# Fitting a nanobody to the N-terminal surface of a putative restriction endonuclease

The surface covered by this nanobody lay near the N-terminus of its target, a putative restriction endonuclease domain-containing protein. It comprised a short, glutamate-rich helix, the loops on either side and neighboring strands bearing tyrosines. All structures and binding effects described here were computed rather than measured, and they may be mistaken.

Target sequence: MSITKHVPISVDEYLAEELVSDVKHEYLGGYAYAMAGATNVHNRVAANLLGVLHAQLRGKPCEPFNSDTKVRIEQAAYPRFYYPDGMVVCDPNDPEETFQDRPVLIAEVISESTRRTDDGEKRSAYQTIPTLDVYLVLETESPCVTVHRRTSEGFEIELYEGIDAVIPLSTIEAEVPLQDLYERVQFAK

Starting nanobody, 119 residues: QVQLQESGGGLVQAGGSLRLSCAASGSTSSINANGWYRQAPGKLRELVAAISRDGKTEYADSVKGRFTISRDNAKNTVYLQMNSLKAEDTAVYYCNARVTLLLLRVGYWGQGTQVTVSS

Structure prediction before any mutation:
């Protein structure tokens, strides 16, 4: 008896099956991985970010998307699809498509207890996107945001700590006050 | 492991109907989605219809309104009802089942059944 060989899932198969799937899957070059559900605090931070960006971007060219929108990354070593917790796009894909190719901002919400050892691979993949200007990492256990901002020399890290901090997003004419981002979020004392 | 066996293919006149069946055996409780794919000579395999465990369905545009996927959980069998068949529907039809194994989505495939639509 031979071991059953895994047949890679093509991009077209992934996209078609994802439309009918009862859970979301991230896709990494032939492999699709089910995503776990998120906590209420995770979803509250994500919702707050979307609300702040939506209010500030009304009437402007760029628009925010929530975690139901896939980003497609073809510039990495193999094709990838993720569902970032937040995304801003200034040159959107056609409305009937189920993914975006050209985000200028991506945000991920994480917790210290679940910080993954391969966080660097996802970050590295996002940074291959030519349009990406800002990658935000939003903590759930403290009012802390790590910002990876594109410069002429590559991406540089900025750290914003405390409820009074404000993240500038000048290239999209916006800003994210941590007070608004963490509205209704309780932290351990 | 899951084993899949297709049946119900054959020769049919254009405008006619066929019903394909896909019987599953083995670890069938782990199946979270089923689908029908087809491959015509010289073409890539394409999705025809899919159904989730919860009954949500999706169809290729070329078959919407003509084909219906359904699942009988008691029999561990998935069906594809094909109506108003056209010559372009001629292909080998494969059923598949999707399972999640430690978060990884894995597929099991049947051996295929031929559908031939004559004018």
């Amino acid at each position: 008896m031979s071991i059953t060989k895994h047949v890679p899932i093509s991009v077209d198969e992934y996209l078609a099956e994802e439309l009918v799937s009862d859970v979301k899957h991230e896709y990494l070059g032939g492999y699709a991985y089910a995503m776990a559900g998120a906590t209420n605090v995770h979803n509250r931070v994500a919702a707050n970010l979307l609300g702040v960006l939506h209010a500030q971007l009304r009437g402007k060219p760029c628009e925010p998307f929530n975690s139901d929108t896939k980003v497609r990354i073809e510039q990495a070593a193999y094709p990838r699809f993720y569902y970032p917790d937040g995304m801003v796009v200034c040159d959107p894909n056609d409305p009937e498509e189920t993914f975006q190719d050209r985000p200028v901002l991506i945000a991920e919400v994480i917790s210290e207890s679940t910080r993954r050892t391969d966080d660097g691979e996802k970050r590295s993949a996002y940074q291959t996107i030519p349009t990406l200007d800002v990658y935000l990492v939003l903590e759930t256990e403290s009012p802390c945001v790590t910002v990876h901002r594109r410069t002429s020399e590559g991406f540089e890290i900025e750290l914003y700590e405390g409820i009074d901090a404000v993240i500038p997003l000048s290239t999209i004419e916006a800003e994210v006050p941590l007070q608004d981002l963490y509205e209704r979020v309780q932290f351990a004392k | 492991q899951v084993q899949l066996q297709e049946s119900g293919g054959g020769l049919v006149q254009a405008g006619g109907s066929l019903r394909l069946s896909c019987a599953a055996s083995g670890s069938t409780s782990s199946i979270n989605a089923n689908g029908w794919y087809r491959q015509a000579p010289g073409k890539l395999r394409e999705l025809v219809a899919a159904i989730s465990r919860d009954g949500k369905t999706e169809y290729a545009d070329s078959v919407k309104g003509r084909f219906t996927i359904s699942r009988d959980n008691a029999k561990n069998t998935v069906y594809l009802q094909m109506n108003s068949l056209k010559a372009e529907d001629t292909a080998v039809y494969y059923c598949n089942a999707r399972v999640t194994l430690l978060l990884l989505r894995v597929g099991y495939w049947g051996q295929g059944t031929q559908v031939t639509v004559s004018s």

Numbering runs sequentially along each chain, without an antibody numbering scheme. In the starting model, the binder's framework residues Tyr37, Arg45 and Leu47 met the target helix, CDR2 lay by the target's Leu19 and Val20, and CDR3 reached from the helix to the strands. Each mutant was built on the best design so far, called the reference, and compared with it.

## 1. S52W

The binder's Ser52, in CDR2, only grazed the target's Val20 before its replacement with tryptophan. This mutant ranked far lower than the starting design. It had no reliable binding pose, so no new contacts could be assigned. A large indole can cover exposed hydrophobic surface, but there may have been too little room beside this target loop.

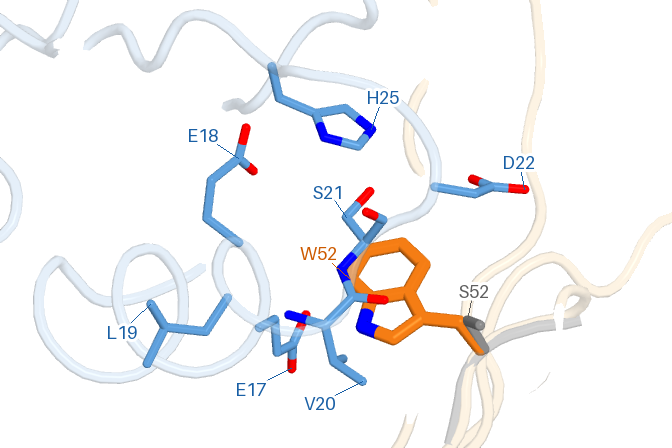
S52W overlaid on the earlier pose near target residues Glu17 to Asp22 and His25, with the old side chain gray, the new one orange and the target's residues blue. Dashes in these pictures mark polar contacts in a single prediction; the discussion ignores those that don't recur across predictions.

## 2. N32E

Glutamate replaced Asn32, a CDR1 residue with no consistent target contact. The result was a much poorer predicted binder, whose placement on the target was uncertain. Adding negative charge near an acidic surface may have hurt, or the asparagine may have helped shape CDR1. The contacts did not settle the matter.

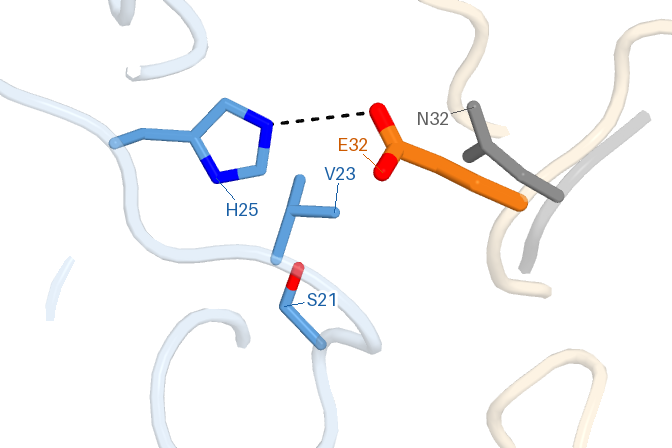
N32E with the target's Ser21, Val23 and His25.

## 3. T100K

Thr100 in CDR3 lightly brushed the target's Ala34 and was exchanged for lysine. The replacement was computed to be strongly unfavorable, and no dependable complex emerged. Losing so faint a contact hardly explained this. Possibly the short, branched threonine supported the loop's shape in a way a long, flexible lysine could not.

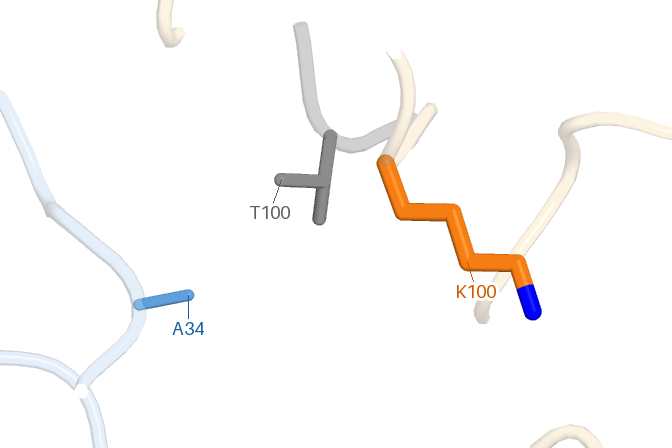
T100K superimposed on the earlier pose beside the target's Ala34.

## 4. S52T

The binder's Ser52, with its marginal contact to the target's Val20, was next changed to threonine. The mutant ranked far below the reference and could not be placed with confidence. Threonine keeps the hydroxyl and adds only a methyl group. Together with the tryptophan result, this suggested that even a little extra bulk was hard to accommodate here.

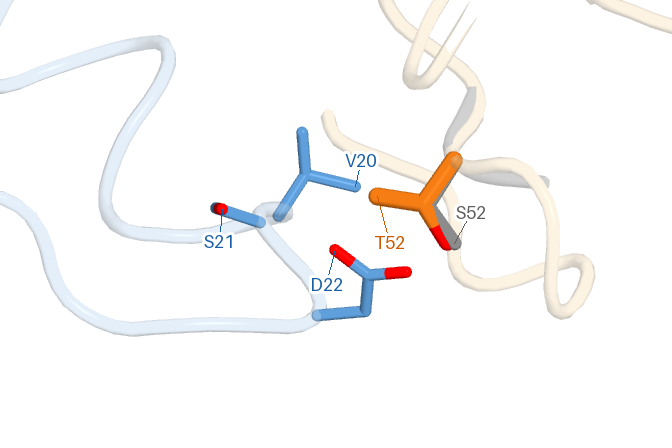
S52T laid onto the earlier pose, with the target's Val20, Ser21 and Asp22.

## 5. R98Y

Arg98 in CDR3 rested against the target's Ile9 and Glu17, forming a salt bridge with the latter. Putting tyrosine there gave a far poorer predicted binder with no well-defined pose. An aromatic ring could in principle cover isoleucine, but it offers no positive charge to a glutamate. The missing charge pairing was a likely cause.

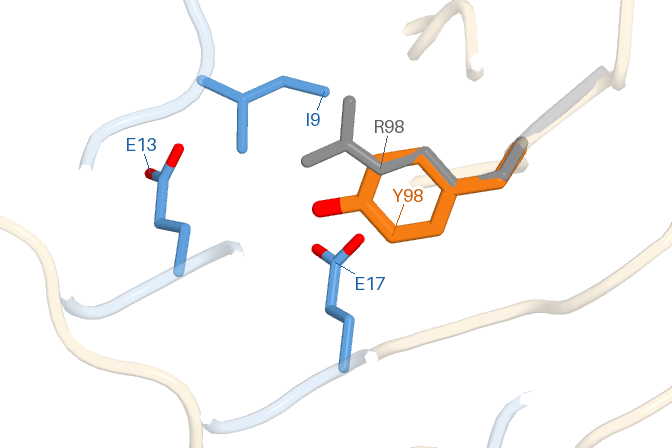
R98Y overlaid on the earlier pose, facing the target's Ile9, Glu13 and Glu17.

## 6. V106I

Isoleucine replaced Val106, a CDR3 residue in glancing contact with the target's His6. This mutant ranked higher and became the reference. Ile106 made a similarly faint contact, now with the target's Thr4, so the contacts offered little explanation. The extra carbon may have improved local packing while keeping valine's branched, strand-friendly shape.

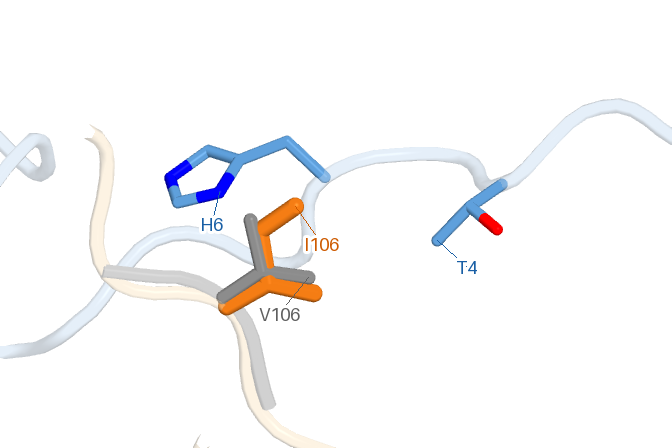
V106I alongside the target's Thr4 and His6.

## 7. L104Y

The binder's Leu104, in CDR3, nestled against Tyr31 and Tyr33 of the target strand. Its replacement with tyrosine was computed to be highly unfavorable relative to the V106I reference, and the predicted pose became unreliable. Aromatic rings often pack well together, but this site may have needed the particular size and shape of leucine.

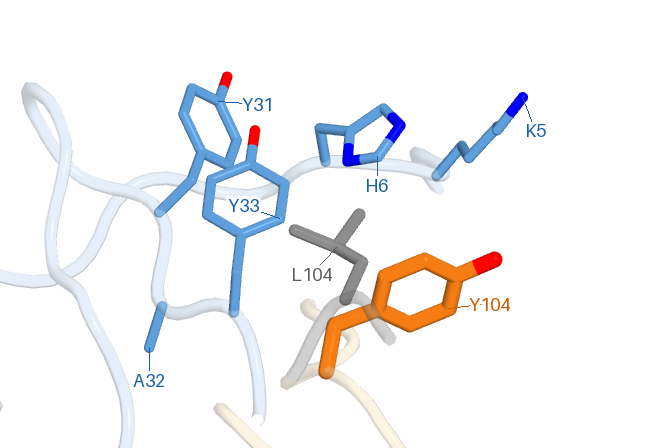
L104Y with the target's Lys5, His6, Tyr31, Ala32 and Tyr33.

## 8. L103G

Leu103 in CDR3 made a main-chain hydrogen bond with the backbone of the target's Ala34, and glycine was substituted for it. The mutant ranked much lower, without a convincing binding pose. Glycine can form the same bond, but it permits many more backbone conformations. That freedom may have loosened the segment that paired with the target strand.

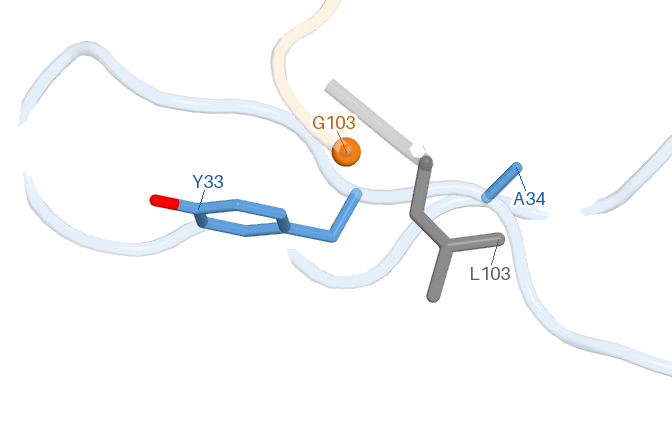
L103G placed on the earlier pose next to the target's Tyr33 and Ala34.

## 9. L104I

Here the binder's Leu104, lying against the target's Tyr31 and Tyr33, became isoleucine. This was a much poorer predicted binder, and its position on the target remained unresolved. The two side chains have the same atoms, but isoleucine branches closer to the backbone. With tyrosine also disfavored, the site appeared to select for shape beyond simple hydrophobicity.

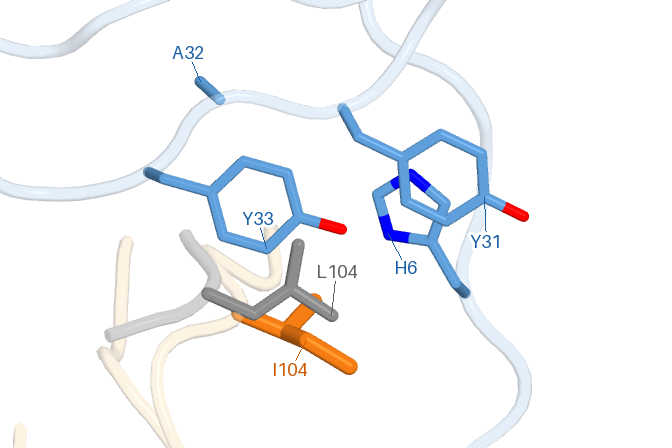
L104I superimposed on the earlier pose, with the target's His6, Tyr31, Ala32 and Tyr33.

## 10. N32Y

In the current reference, the binder's Asn32 just reached the target's Asp22. Replacing it with tyrosine was computed to be very unfavorable and left no trustworthy pose. Since both neutral tyrosine and acidic glutamate ranked far lower, charge alone could not explain this position. Both are larger than asparagine, so crowding or a disturbed CDR1 seemed plausible.

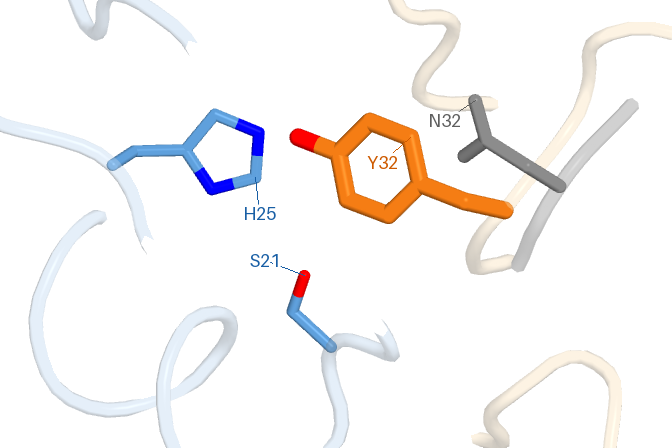
N32Y near the target's Ser21 and His25.

## 11. G107R

Gly107 in CDR3, which had no persistent contact with the target, was replaced by arginine. The mutant ranked higher and was carried forward as the reference, now holding V106I and G107R.

Arg107 lay against the target's Ile9 and formed salt bridges with Glu13 and Glu17. Arginine probably suited this spot because its hydrocarbon stem could cover the isoleucine while its charged tip reached the acidic helix.

Other contacts shifted too. The binder's Arg98 left Ile9 and gained a hydrogen bond to the backbone of Glu17, while Arg105 gained a salt bridge with the target's Glu18. A close approach between like charges, the binder's Asp54 and the target's Asp22, also disappeared.

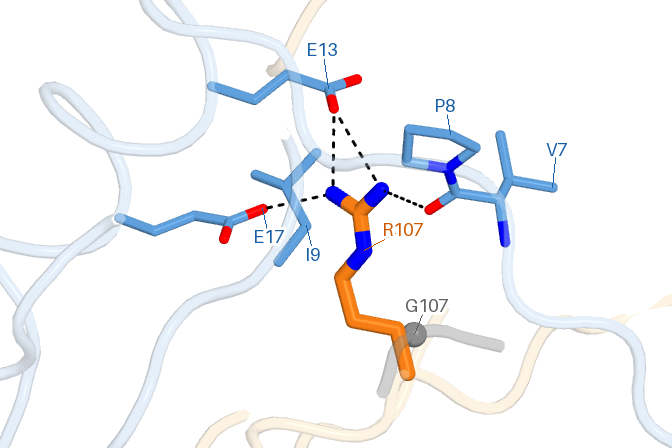
G107R with the target's Val7, Pro8, Ile9, Glu13 and Glu17.

## 12. R105K

Lysine replaced Arg105 in CDR3. The arginine had packed against the target's Ile9, His25 and Ala32, formed salt bridges with Glu17 and Glu18, and hydrogen-bonded to His25. Its backbone also paired with that of Ala32.

The mutant ranked far lower, and no credible pose was found. Keeping the positive charge was evidently insufficient. Arginine's flat guanidinium group can donate hydrogen bonds in several directions, and lysine's shorter side chain probably could not serve the same partners.

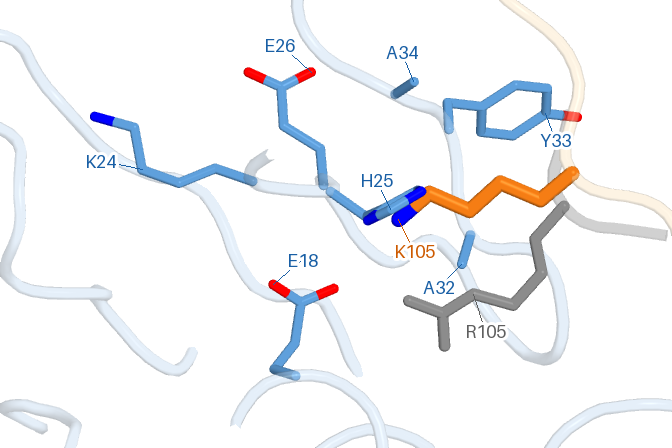
R105K laid onto the earlier pose among target residues including Glu18, His25 and Ala32.

## 13. A50D

The binder's Ala50, in CDR2, sat against the target's Val20 and was changed to aspartate. The replacement was computed to be strongly unfavorable, with no settled placement of the nanobody. A carboxylate pressed against valine would probably lose water without gaining a polar partner, and the target's nearby acidic residues may have added repulsion.

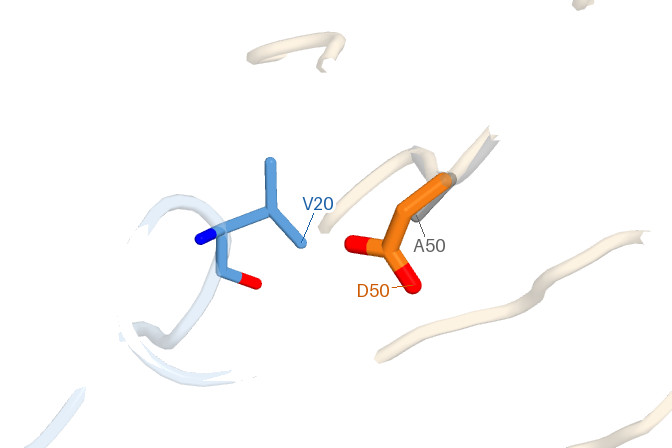
A50D overlaid on the earlier pose beside the target's Val20.

## 14. D54S and L103R

This mutant combined serine in place of Asp54, in CDR2, with arginine in place of Leu103, in CDR3. Asp54 no longer had a regular target contact, while Leu103 shared a backbone hydrogen bond with the target's Ala34. The double mutant was a far better predicted binder, and both replacements entered the reference.

Ser54 hydrogen-bonded to the target's Asp22 through both its backbone and its side chain. The binder's Ser52 now packed against Val20 and also bonded to Asp22, while Lys56 moved its hydrogen bond from the backbone of the target's Leu19 to that of Ser21. Arg103 simply kept the backbone link to Ala34.

Removing a negative charge may have let CDR2 settle around Asp22, and arginine may have added general attraction to the acidic surface. Neither replacement was tested alone, so the gain could not be credited to either one.

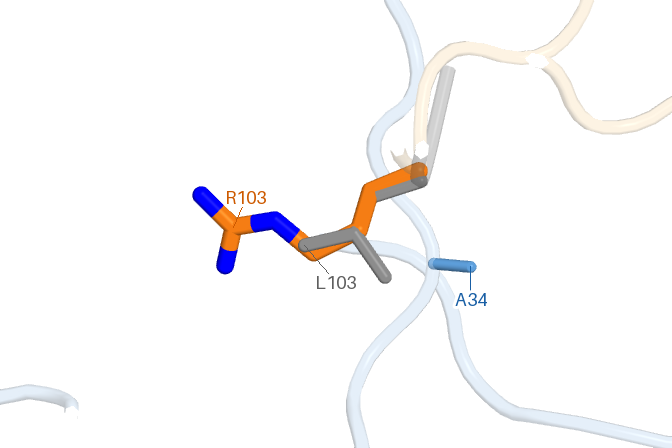
L103R next to the target's Ala34.

## 15. R105G

The binder's Arg105 still contacted the target's Ile9, Glu17, Glu18, His25 and Ala32 when it was replaced by glycine. The mutant ranked far below the reference.

Gly105 kept only the backbone hydrogen bond with Ala32. Elsewhere, the binder's Arg98 regained a salt bridge with Glu17 but lost a hydrogen bond to the backbone of Val20, and Leu104 picked up packing against the target's His6. These adjustments apparently did not compensate. As with lysine, the likely cost was losing arginine's combination of reach, packing and polar bonds.

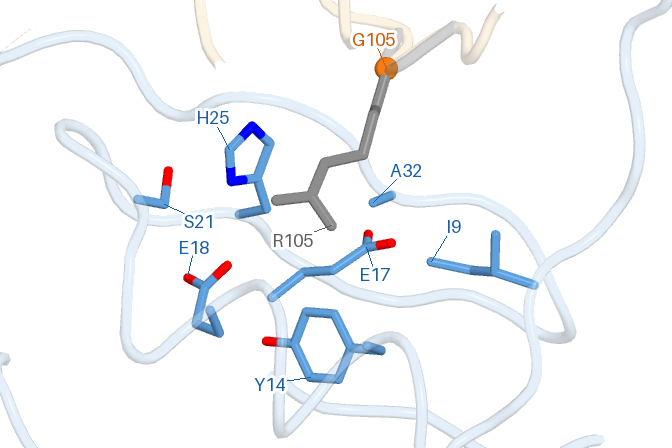
R105G with target residues including Ile9, Glu17, Glu18, His25 and Ala32.

## What the predictions favored on this target

The best design was mutant 14, carrying D54S, L103R, V106I and G107R. It ranked far higher than the starting nanobody, and its interface was predicted with confidence.

Final sequence: QVQLQESGGGLVQAGGSLRLSCAASGSTSSINANGWYRQAPGKLRELVAAISRSGKTEYADSVKGRFTISRDNAKNTVYLQMNSLKAEDTAVYYCNARVTLLRLRIRYWGQGTQVTVSS

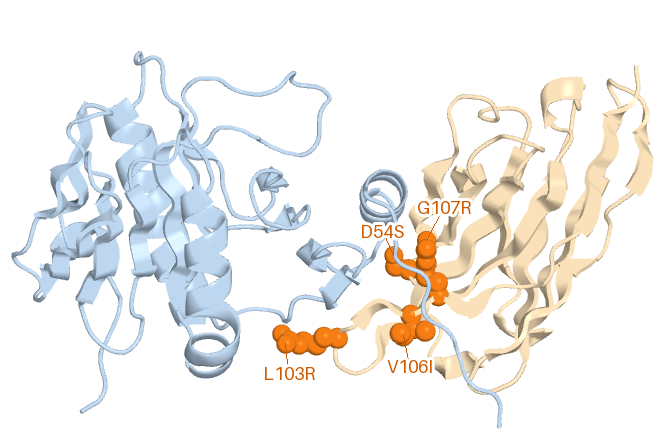
The final complex, with the target pale blue, the binder pale orange and the side chains that differ from the start shown as orange spheres.

Against the target's acidic helix, the predictions favored arginines at binder positions 98, 105 and 107. Arg105 linked the helix to His25 and the strand at Ala32, while Arg107 joined Ile9 packing to salt bridges with Glu13 and Glu17. Framework residues Tyr37, Arg45 and Leu47 also held the helix, although they were never varied.

Along the target strand, the models favored backbone pairing through binder residues 103 and 105, with leucine at 104 against Tyr31 and Tyr33. Isoleucine was preferred to valine at 106. Around the target's Val20 and Asp22, the best CDR2 used small side chains: nonpolar Ala50 against the valine, and Ser52 and Ser54 bonding to the aspartate. The support for Ser54 and Arg103 applied only to the pair.

The predictions argued against added bulk at 32 or 52, an acid at 50, tyrosine at 98, lysine at 100 and glycine at 103 or 105. Even the conservative replacements S52T, L104I and R105K ranked far lower, so this surface appeared to want a close match in side-chain shape as well as charge.